# Side-chain replacements in a minibinder against single-stranded DNA-binding protein

The target was single-stranded DNA-binding protein.

Target sequence: MNITGRLTTDAQVRNVSNSKTVVNFSVVINDSYKNKAGERIEQTTYFDCAYWISPNVAKILKKGAVVELTGKVSARAWTGSDGQPHAGLNFNTSQIKLHGSGKKAETAKAPTGNSNDDEKDDLPF

Starting minibinder sequence: SRLERQIIRALARFARQLARARRYYQRKSGKRYDIIVPFDYDGTFRVTVRNSDGDVYEFNEGADGDPYGDDREYLRAVIRRARRLLRRIRRILQ

This is the structural model for those sequences.
């Protein structure tokens, strides 16, 4: 699975054990499509990403960076520390391609999508 | 790609449905549930459901589409499997 999105925070390096280090980061994807009624629906999807291969990549994974990730996606439902129900998508990342430097987000900062495309996406989900 | 974005939207919707089902049955039974469902791009869902009593339920919904074939057929197969899987998970939560 391949996703392209923007980091919402700086990546964090976490030691899991004596020999295991994980890089954790969150990526947002903004998507826009027309529903059956012709209304434009905007949808934001967040991924909680993990990268186990090298901690050095965290140096380039800054808030606002645009990245292309290859890996495996999981759906998860759990109870958060605040006692609230949570659901999300996790991403077990195998490859990272940096597309942007992590500069401040520009005014038109949504990740590239087909938002200028008038194609309707009314498939059942 | 367009197919990958559509699959992501389907999986996000599925995750929200998992959270709603979990909340409903947790309130009803008093048991806590942790649910994780990896999706392989070959169309396979793997499921782990763990409850607060230490019971663990593991199963798969097998691949039924060709991710390199017709995109619409593959997307429909993924959605059909997700819906079937949600029904199976709900039975476990009862």
């Amino acid at each position: 699975m391949n996703i392209t999105g923007r980091l919402t925070t700086d990546a964090q390096v976490r030691n899991v054990s004596n020999s295991k280090t994980v890089v954790n980061f969150s990526v947002v994807i903004n998507d826009s499509y027309k529903n059956k009624a012709g209304e434009r629906i905007e949808q934001t999807t967040y991924f909680d990403c993990a990268y186990w291969i090298s901690p050095n990549v965290a140096k380039i994974l800054k808030k606002g960076a645009v990245v292309e990730l290859t890996g495996k996606v999981s759906a998860r439902a759990w109870t958060g520390s605040d006692g609230q129900p949570h659901a999300g998508l996790n991403f077990n990342t195998s490859q990272i391609k940096l597309h942007g430097s992590g500069k401040k987000a520009e005014t038109a900062k949504a990740p590239t999508g087909n938002s200028n495309d008038d194609e309707k996406d009314d498939l059942p989900f | 790609s367009r197919l990958e974005r559509q699959i992501i939207r389907a999986l996000a919707r599925f995750a929200r449905q998992l959270a709603r089902a979990r909340r409903y049955y947790q309130r009803k039974s008093g048991k806590r549930y942790d649910i994780i469902v990896p999706f392989d791009y070959d169309g396979t869902f793997r499921v782990t459901v763990r409850n607060s009593d230490g019971d663990v339920y593991e199963f798969n919904e097998g691949a039924d589409g060709d991710p390199y074939g017709d995109d619409r057929e593959y997307l429909r197969a993924v959605i059909r499997r997700a819906r079937r899987l949600l029904r199976r998970i709900r039975r476990i939560l009862q």

All structures and binding outcomes described here came from computation, and none was measured.

## 1. R9T + L18V

The first mutant, R9T + L18V, had reduced predicted binding relative to its parent, the starting design. In the binder's first helix, R9 had formed salt bridges with target D31 and D121 and rested against Y33 and Q43. The short, neutral threonine reached only Q43, to which it hydrogen-bonded. Binder L18 had grazed target A75 and A77, whereas valine grazed A77 alone.

The binder also shifted, and its D40 gained a salt bridge to target K72. Losing the arginine's charge pairs was a plausible cost, although the two replacements were not tested separately. The parent was kept.

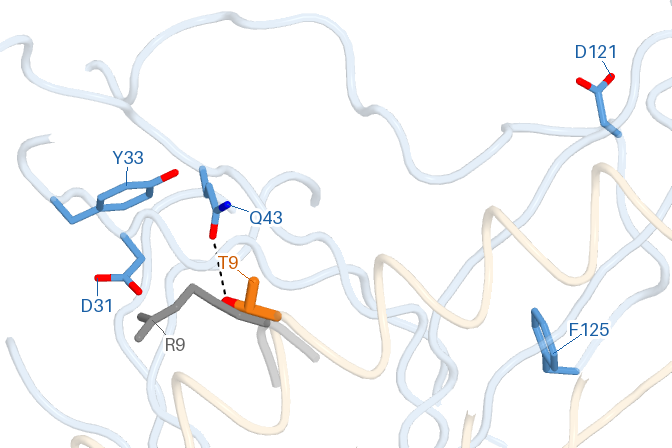
R9T is shown with the old side chain in gray, the new one in orange, and target D31, Y33, Q43, D121 and F125 in blue. Here and below, any dashes link polar atoms that lie close in one sampled model; a bond that most other predictions lack is treated as absent in the text.

## 2. I8M + D34Q

I8M + D34Q was predicted to destabilize the complex and was dropped. Binder I8, in the first helix, had nestled against target I3, T45 and F47, while binder D34, in the first strand, had only brushed target A77 and W78. The mutant could not be placed reliably on the target, so its contacts were unknown. A flexible methionine may have suited this largely nonpolar patch less well than the branched isoleucine, but D34Q could also have contributed.

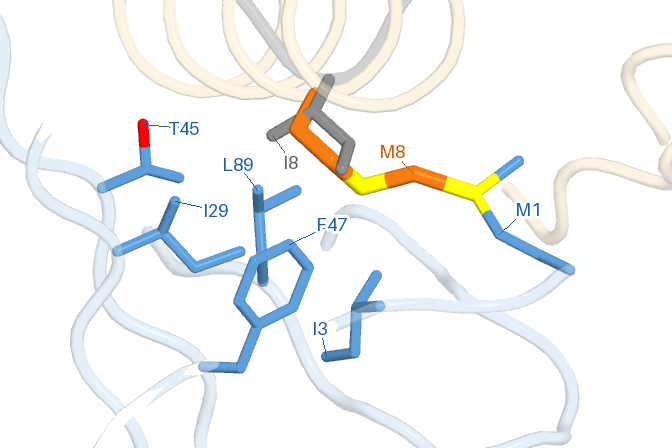
I8M is shown among target M1, I3, I29, T45, F47 and L89.

## 3. A15R

With A15R, predicted binding was greatly reduced, and the parent stood. Binder A15 lay midway along the first helix, in light contact with target A75, A87, G88 and L89. No dependable binding arrangement emerged for the mutant. An alanine with faint contacts can mark a place where two surfaces approach too closely to admit much else, and a long, charged arginine probably found neither room nor an acidic partner here.

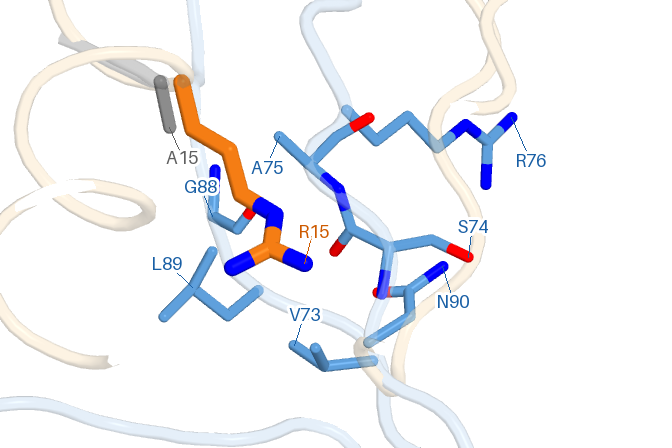
A15R is overlaid on the parent's pose, beside target A75, R76, G88 and L89.

## 4. I35Q

I35Q was predicted to destabilize the complex severely and was discarded. In the binder's first strand, I35 had paired with target A77 through backbone hydrogen bonding. The mutant's placement was uncertain. Glutamine offers the same backbone groups, so that contact alone did not explain the loss. Isoleucine favors strand conformations and packs well in hydrophobic cores, and it may have held the strand in shape for pairing.

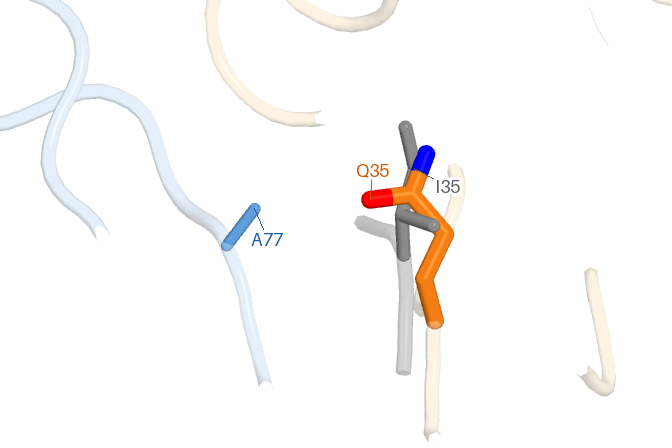
I35Q is shown next to target A77.

## 5. R13F + I35D

Predicted binding was again greatly reduced with R13F + I35D, and neither replacement was kept. Binder R13, in the first helix, had lain against target F125 and hydrogen-bonded to its backbone, a bond that a phenylalanine side chain cannot make. Aspartate, a charged residue and a poor strand former, took the place of the isoleucine opposite target A77. The modelled complex was too uncertain to show new contacts. The result agreed with a need for a nonpolar residue at binder position 35, while leaving the effect of R13F unresolved.

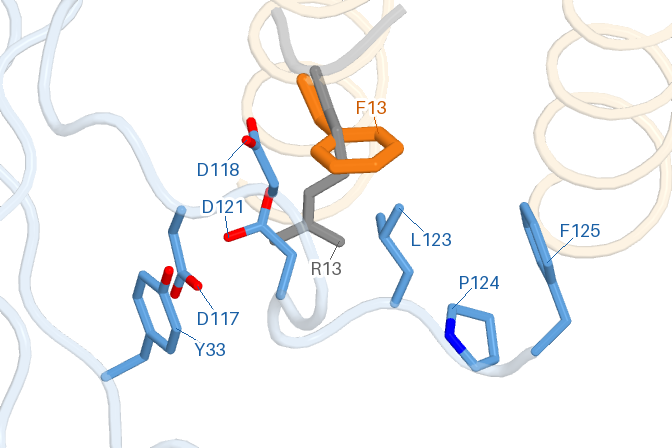
R13F is shown near target Y33, D118, D121, L123 and F125.

## 6. A15W

The A15W mutant showed sharply reduced predicted binding and was set aside. It put the largest side chain where binder A15 had skimmed target A75, A87, G88 and L89, and it yielded no trustworthy pose. Because the uncharged tryptophan shared the fate of arginine, size seemed a better common explanation than charge.

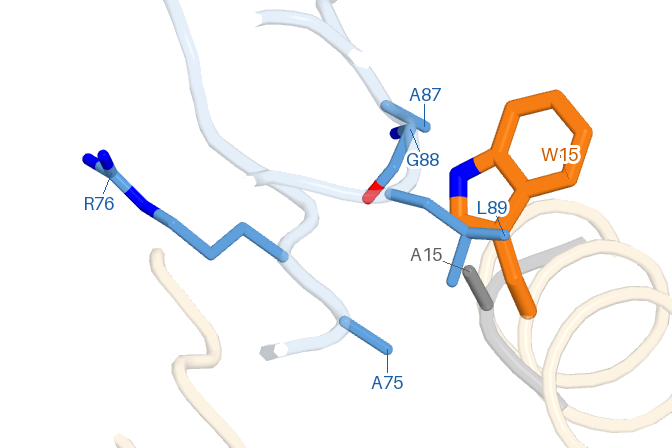
A15W is shown with target A75, R76, A87, G88 and L89.

## 7. V37K

V37K was predicted to destabilize the complex strongly, so valine stayed. Binder V37 continued the pairing of the first strand, with its backbone hydrogen-bonded to that of target A75. Where the mutant would sit was unclear. Side chains alternate between the faces of a strand, so binder positions 35 and 37 would point the same way, and lysine may have brought a charge onto a face that needed to be nonpolar.

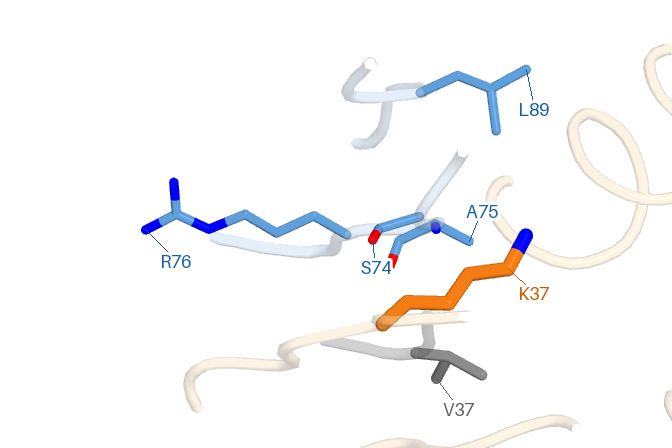
V37K is superimposed on the parent's pose, near target S74, A75, R76 and L89.

## 8. V37I

With V37I, predicted binding was reduced, though less than with lysine, and the parent was retained. Isoleucine preserved the branching and hydrophobicity of the valine opposite target A75 and added just one carbon, yet the mutant had no well-defined position on the target. The backbone contact did not account for this. Taken together, the replacements at binder position 37 suggested a space closely fitted to valine.

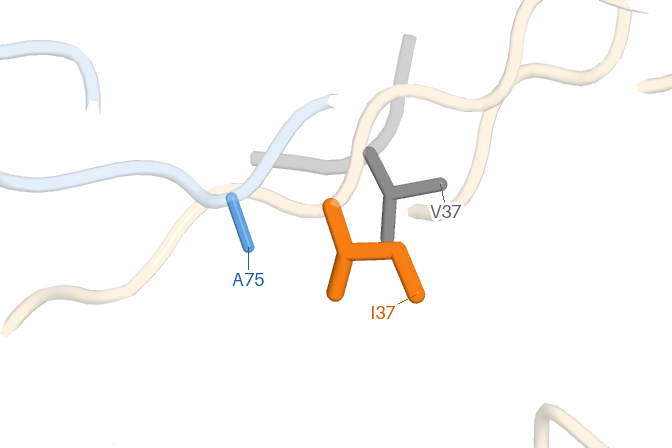
V37I is shown beside target A75.

## 9. I8L + R9Q

I8L + R9Q reduced predicted binding and was not carried forward. Leucine moved the branch point of the side chain facing target I3, T45 and F47, and glutamine removed the charge that had paired with target D31 and D121. The new contacts could not be assigned with confidence. Each of these binder positions had now been changed in two unfavorable mutants, but never alone, so the case for I8 and R9 remained circumstantial.

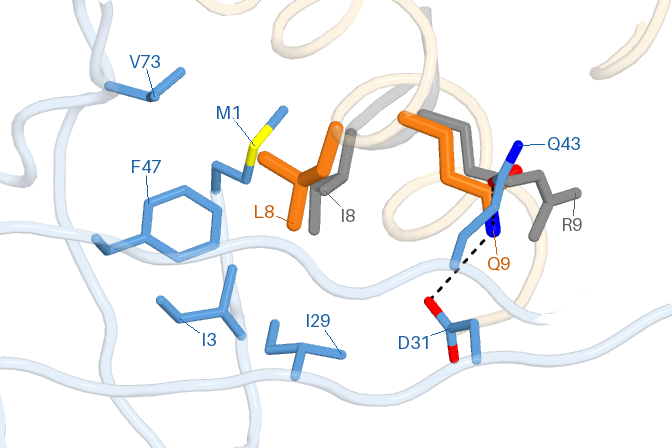
I8L + R9Q is shown with target residues including I3, D31, Q43 and F47.

## 10. F14L

F14L was predicted to stabilize the complex, and this mutant became the parent. In the binder's first helix, leucine rested against target A75 just as phenylalanine had. Farther along the helix, binder R22 gained contact with target P85. The smaller hydrophobic side chain may have let the helix settle more comfortably, although the local contacts offered no direct explanation.

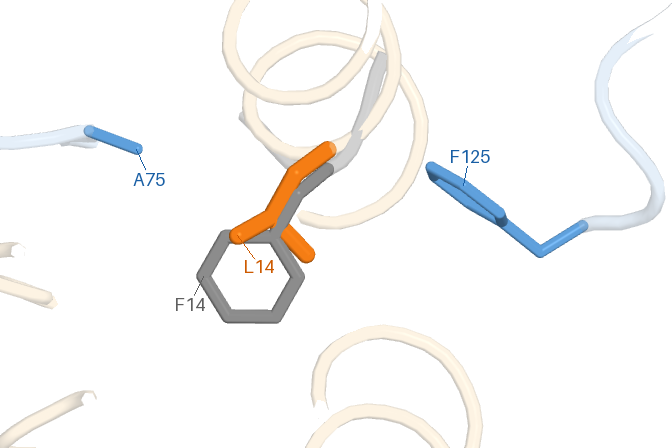
F14L is shown with target A75 and F125.

## 11. A15V + F39I

Against the new parent, A15V + F39I greatly reduced predicted binding and was rejected. Binder A15 had been resting on target G88, and valine reached A87 and L89 as well. In the first strand, isoleucine preserved both the packing and the backbone pairing of binder F39 with target V73.

Elsewhere, binder I8, L11 and R32 gained contacts with target I29, M1 and T79, respectively. However, binder E4 lost its hydrogen bond to the backbone of target N2, and binder R9 and R13 parted from target Q43 and L123. Valine may have wedged the helix out of its best fit, though F39I could have shared the blame. Extra contact at one position did not ensure a better interface.

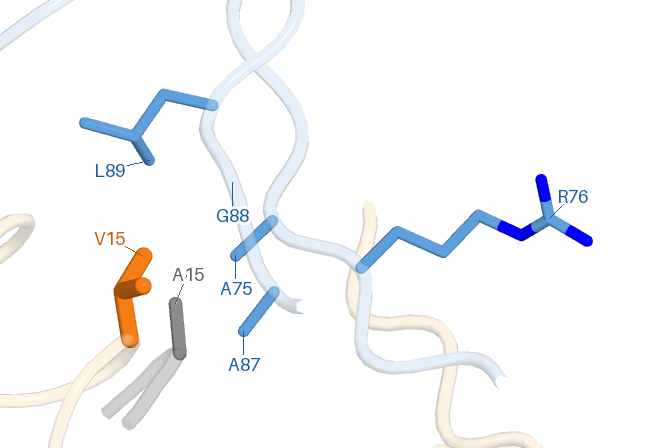
A15V is shown against target A75, R76, A87, G88 and L89.

## 12. R5H + A15T

R5H + A15T was predicted to destabilize the complex greatly, leaving the parent in place. Near the start of the first helix, binder R5 had formed a salt bridge with target D31, which a mostly neutral histidine would be unlikely to preserve. Threonine placed a branched, polar group where alanine had met target G88. No reliable structure of the complex was obtained. Crowding at binder position 15 would fit the earlier mutants, but this pair did not isolate it.

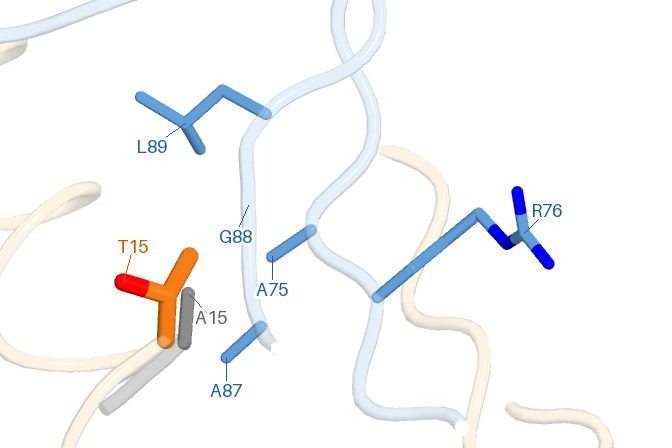
A15T is shown near target A75, R76, A87, G88 and L89.

## 13. E4S + A19L

Predicted binding was much reduced by E4S + A19L, and both first-helix replacements were dropped. Binder E4 had hydrogen-bonded to the backbone of target N2, whereas serine made no lasting contact. Binder A19 had lightly touched target A77, H86 and A87, and leucine pressed against P85, H86 and A87.

The binder moved on the target. Its S1 and L3 formed backbone hydrogen bonds with target N2, and L3 met target M1, but binder I7, I8 and R13 lost their respective contacts with target M1, F47 and L123. Either the lost anchor or the added bulk could have displaced the helix.

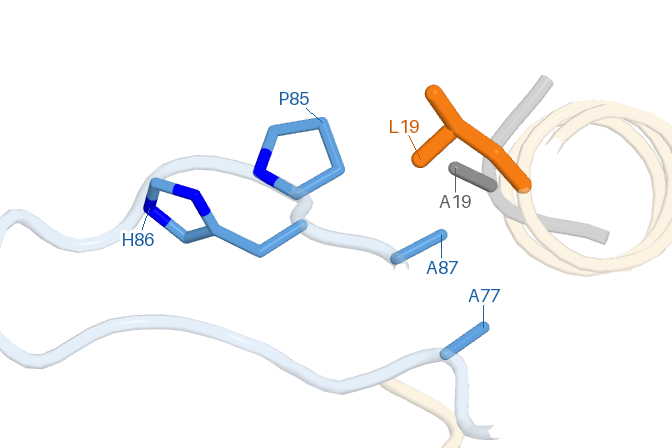
A19L is shown with target A77, P85, H86 and A87.

## 14. L11F + A15G

L11F + A15G was predicted to destabilize the complex severely and was not retained. In the first helix, binder L11 had leaned on target V73, and binder A15 on target G88. The mutant could not be positioned with any certainty. Crowding could not explain a penalty from glycine, which instead removes a packing methyl group and tends to loosen helices. The larger, rigid phenylalanine might also have fitted poorly against target V73.

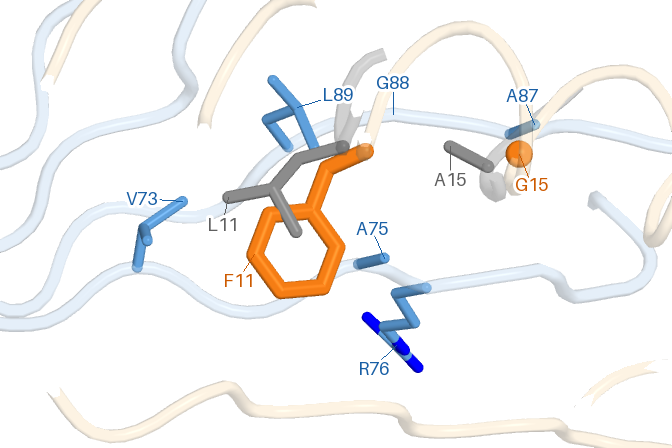
L11F + A15G is laid over the parent's pose, near target V73, A75, G88 and L89.

## 15. L11Q

The single replacement L11Q greatly reduced predicted binding, so leucine was kept. Glutamine is similar to leucine in size, but it offered a polar amide to the hydrocarbon side chain of target V73. Although the mutant's contacts remained undetermined, the likely lesson was that this site needed a hydrophobic residue, since burying an amide without hydrogen-bond partners is costly.

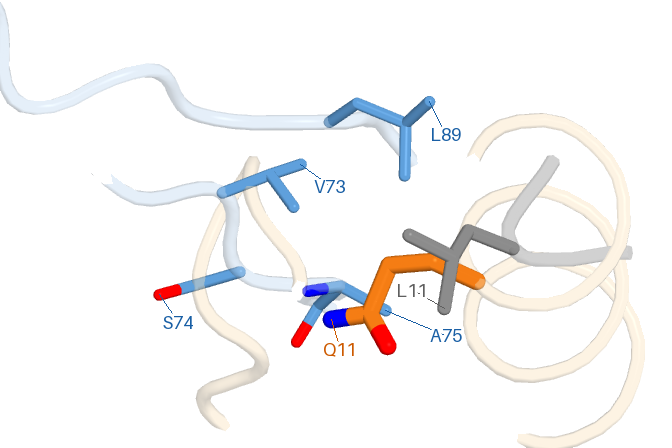
L11Q is overlaid on the parent's pose, beside target V73, S74, A75 and L89.

## 16. R16N + D34W

For R16N + D34W, predicted binding was reduced, and the parent again stood. Binder R16, in the first helix, had formed a salt bridge with target D121, whereas asparagine merely brushed target A87. Binder D34 had lain against target W78, but tryptophan found no consistent partner.

Binder A19 and P38 gained contacts with target P85 and S74, and binder R23 hydrogen-bonded to target Q84, while binder L14 and R22 lost contact with target A75 and P85. The gains apparently did not repay the lost packing and the lost charge pair with the target's acidic tail.

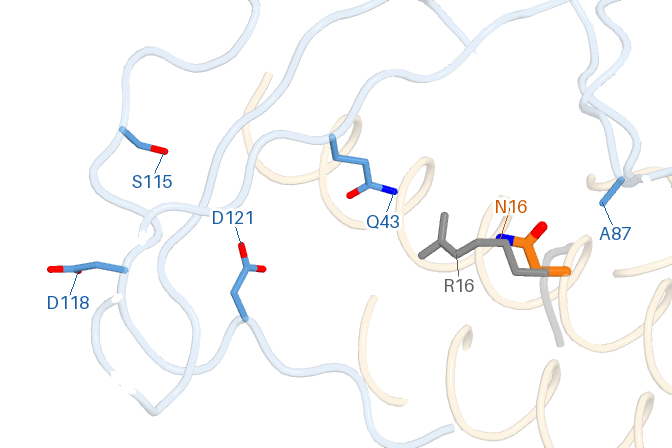
R16N is shown with target Q43, A87, S115, D118 and D121.

## 17. A12L + R22I

A12L + R22I improved predicted binding, and both first-helix replacements joined F14L in the parent. Binder A12 had scarcely reached target Q43 and L89, whereas leucine packed against L89. At binder position 22, isoleucine gave up the arginine's contact and hydrogen bond with target T79, kept A77 and P85, and added W78.

Binder E4 and A15 gained contacts with target M1 and A87, and binder R23 hydrogen-bonded to target Q84. Binder I8, R9 and L14 lost contact with target T45, Q43 and A75, respectively. Better burial of nonpolar surface probably outweighed these losses, but neither replacement could be credited alone.

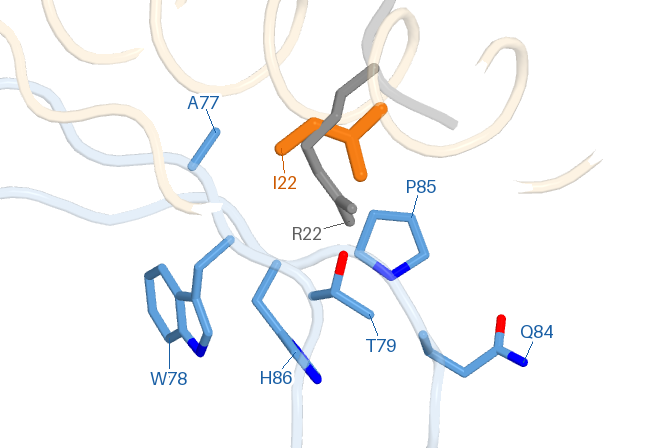
R22I is shown among target A77, W78, T79 and P85.

## 18. G62R + A82I

G62R + A82I was predicted to stabilize the complex further, and the mutant became the parent. Position 62, in the binder's third strand, made no persistent contact with the target as either glycine or arginine. In the second helix, isoleucine met target F125 as binder A82 had, but offered a larger nonpolar surface.

Binder R13 gained a hydrogen bond to the backbone of target D118, binder R16 formed a salt bridge with that aspartate, and binder L14 regained target A75. A better seat for F125 may have helped to organize the target's tail, though an indirect effect of G62R could not be excluded.

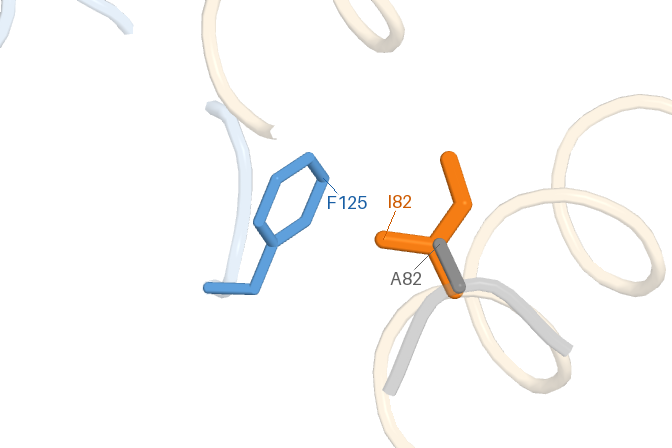
A82I is shown beside target F125.

## 19. R5H + D34Y

Predicted binding was essentially unchanged by R5H + D34Y, so the parent was kept. Histidine exchanged the salt bridge between binder R5 and target D31 for a hydrogen bond and packing with the same residue. Binder D34 had formed a salt bridge with target R76 and rested on W78, whereas tyrosine only skimmed target A77, W78 and T79. Unless the replacements offset each other, neither salt bridge was essential. This also pointed toward A15T as the main liability in mutant 12, although the parents differed.

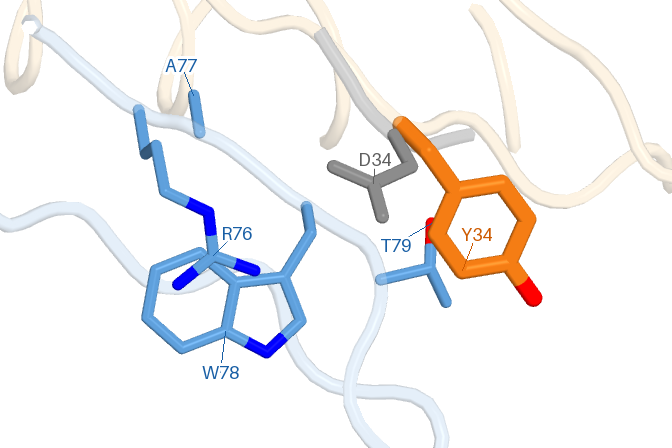
D34Y is shown with target R76, A77, W78 and T79.

## The resulting design

The best design was mutant 18, which carried A12L + F14L + R22I + G62R + A82I. Its predicted binding was greatly improved over the start, and its interface was modelled with confidence.

Final minibinder sequence: SRLERQIIRALLRLARQLARAIRYYQRKSGKRYDIIVPFDYDGTFRVTVRNSDGDVYEFNERADGDPYGDDREYLRAVIRRIRRLLRRIRRILQ

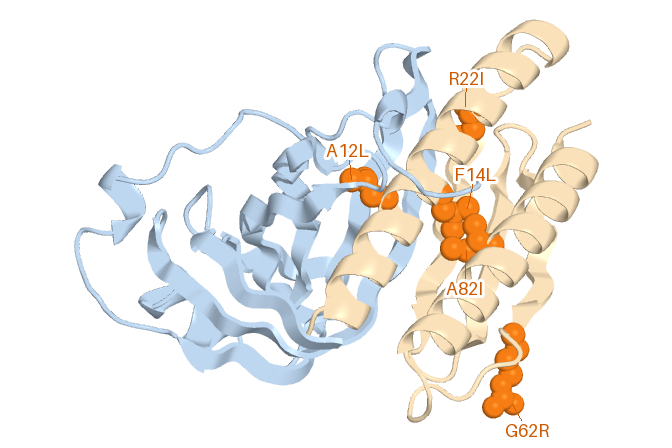
The whole final complex is shown with the target in pale blue, the binder in pale orange, and the side chains that differ from the start as orange spheres.

## What the predictions favored

The predictions favored a binder strand whose I35, V37 and F39 paired through the backbone with target A77, A75 and V73. Branched, nonpolar side chains were preferred at positions 35 and 37, with valine better than isoleucine at 37.

Alongside the strand, the favored first helix presented I8 to target M1 and F47, L11 to V73, L12 to L89, L14 to A75, and I22 to A77, W78 and P85. Among these aliphatic residues it kept alanine at positions 15 and 19, with the stronger evidence at 15. The target's tail was met by binder R13, R16 and R20 around the acidic D118, and by binder I79 and I82 against the aromatic F125, although these preferences rested on modelled contacts and paired replacements.

The clearest things to avoid were bulk at binder position 15 and polar or charged side chains at 11, 35 and 37. Mutants that gave up binder E4, I8, R9 or R16 also had reduced predicted binding, always in company with another replacement.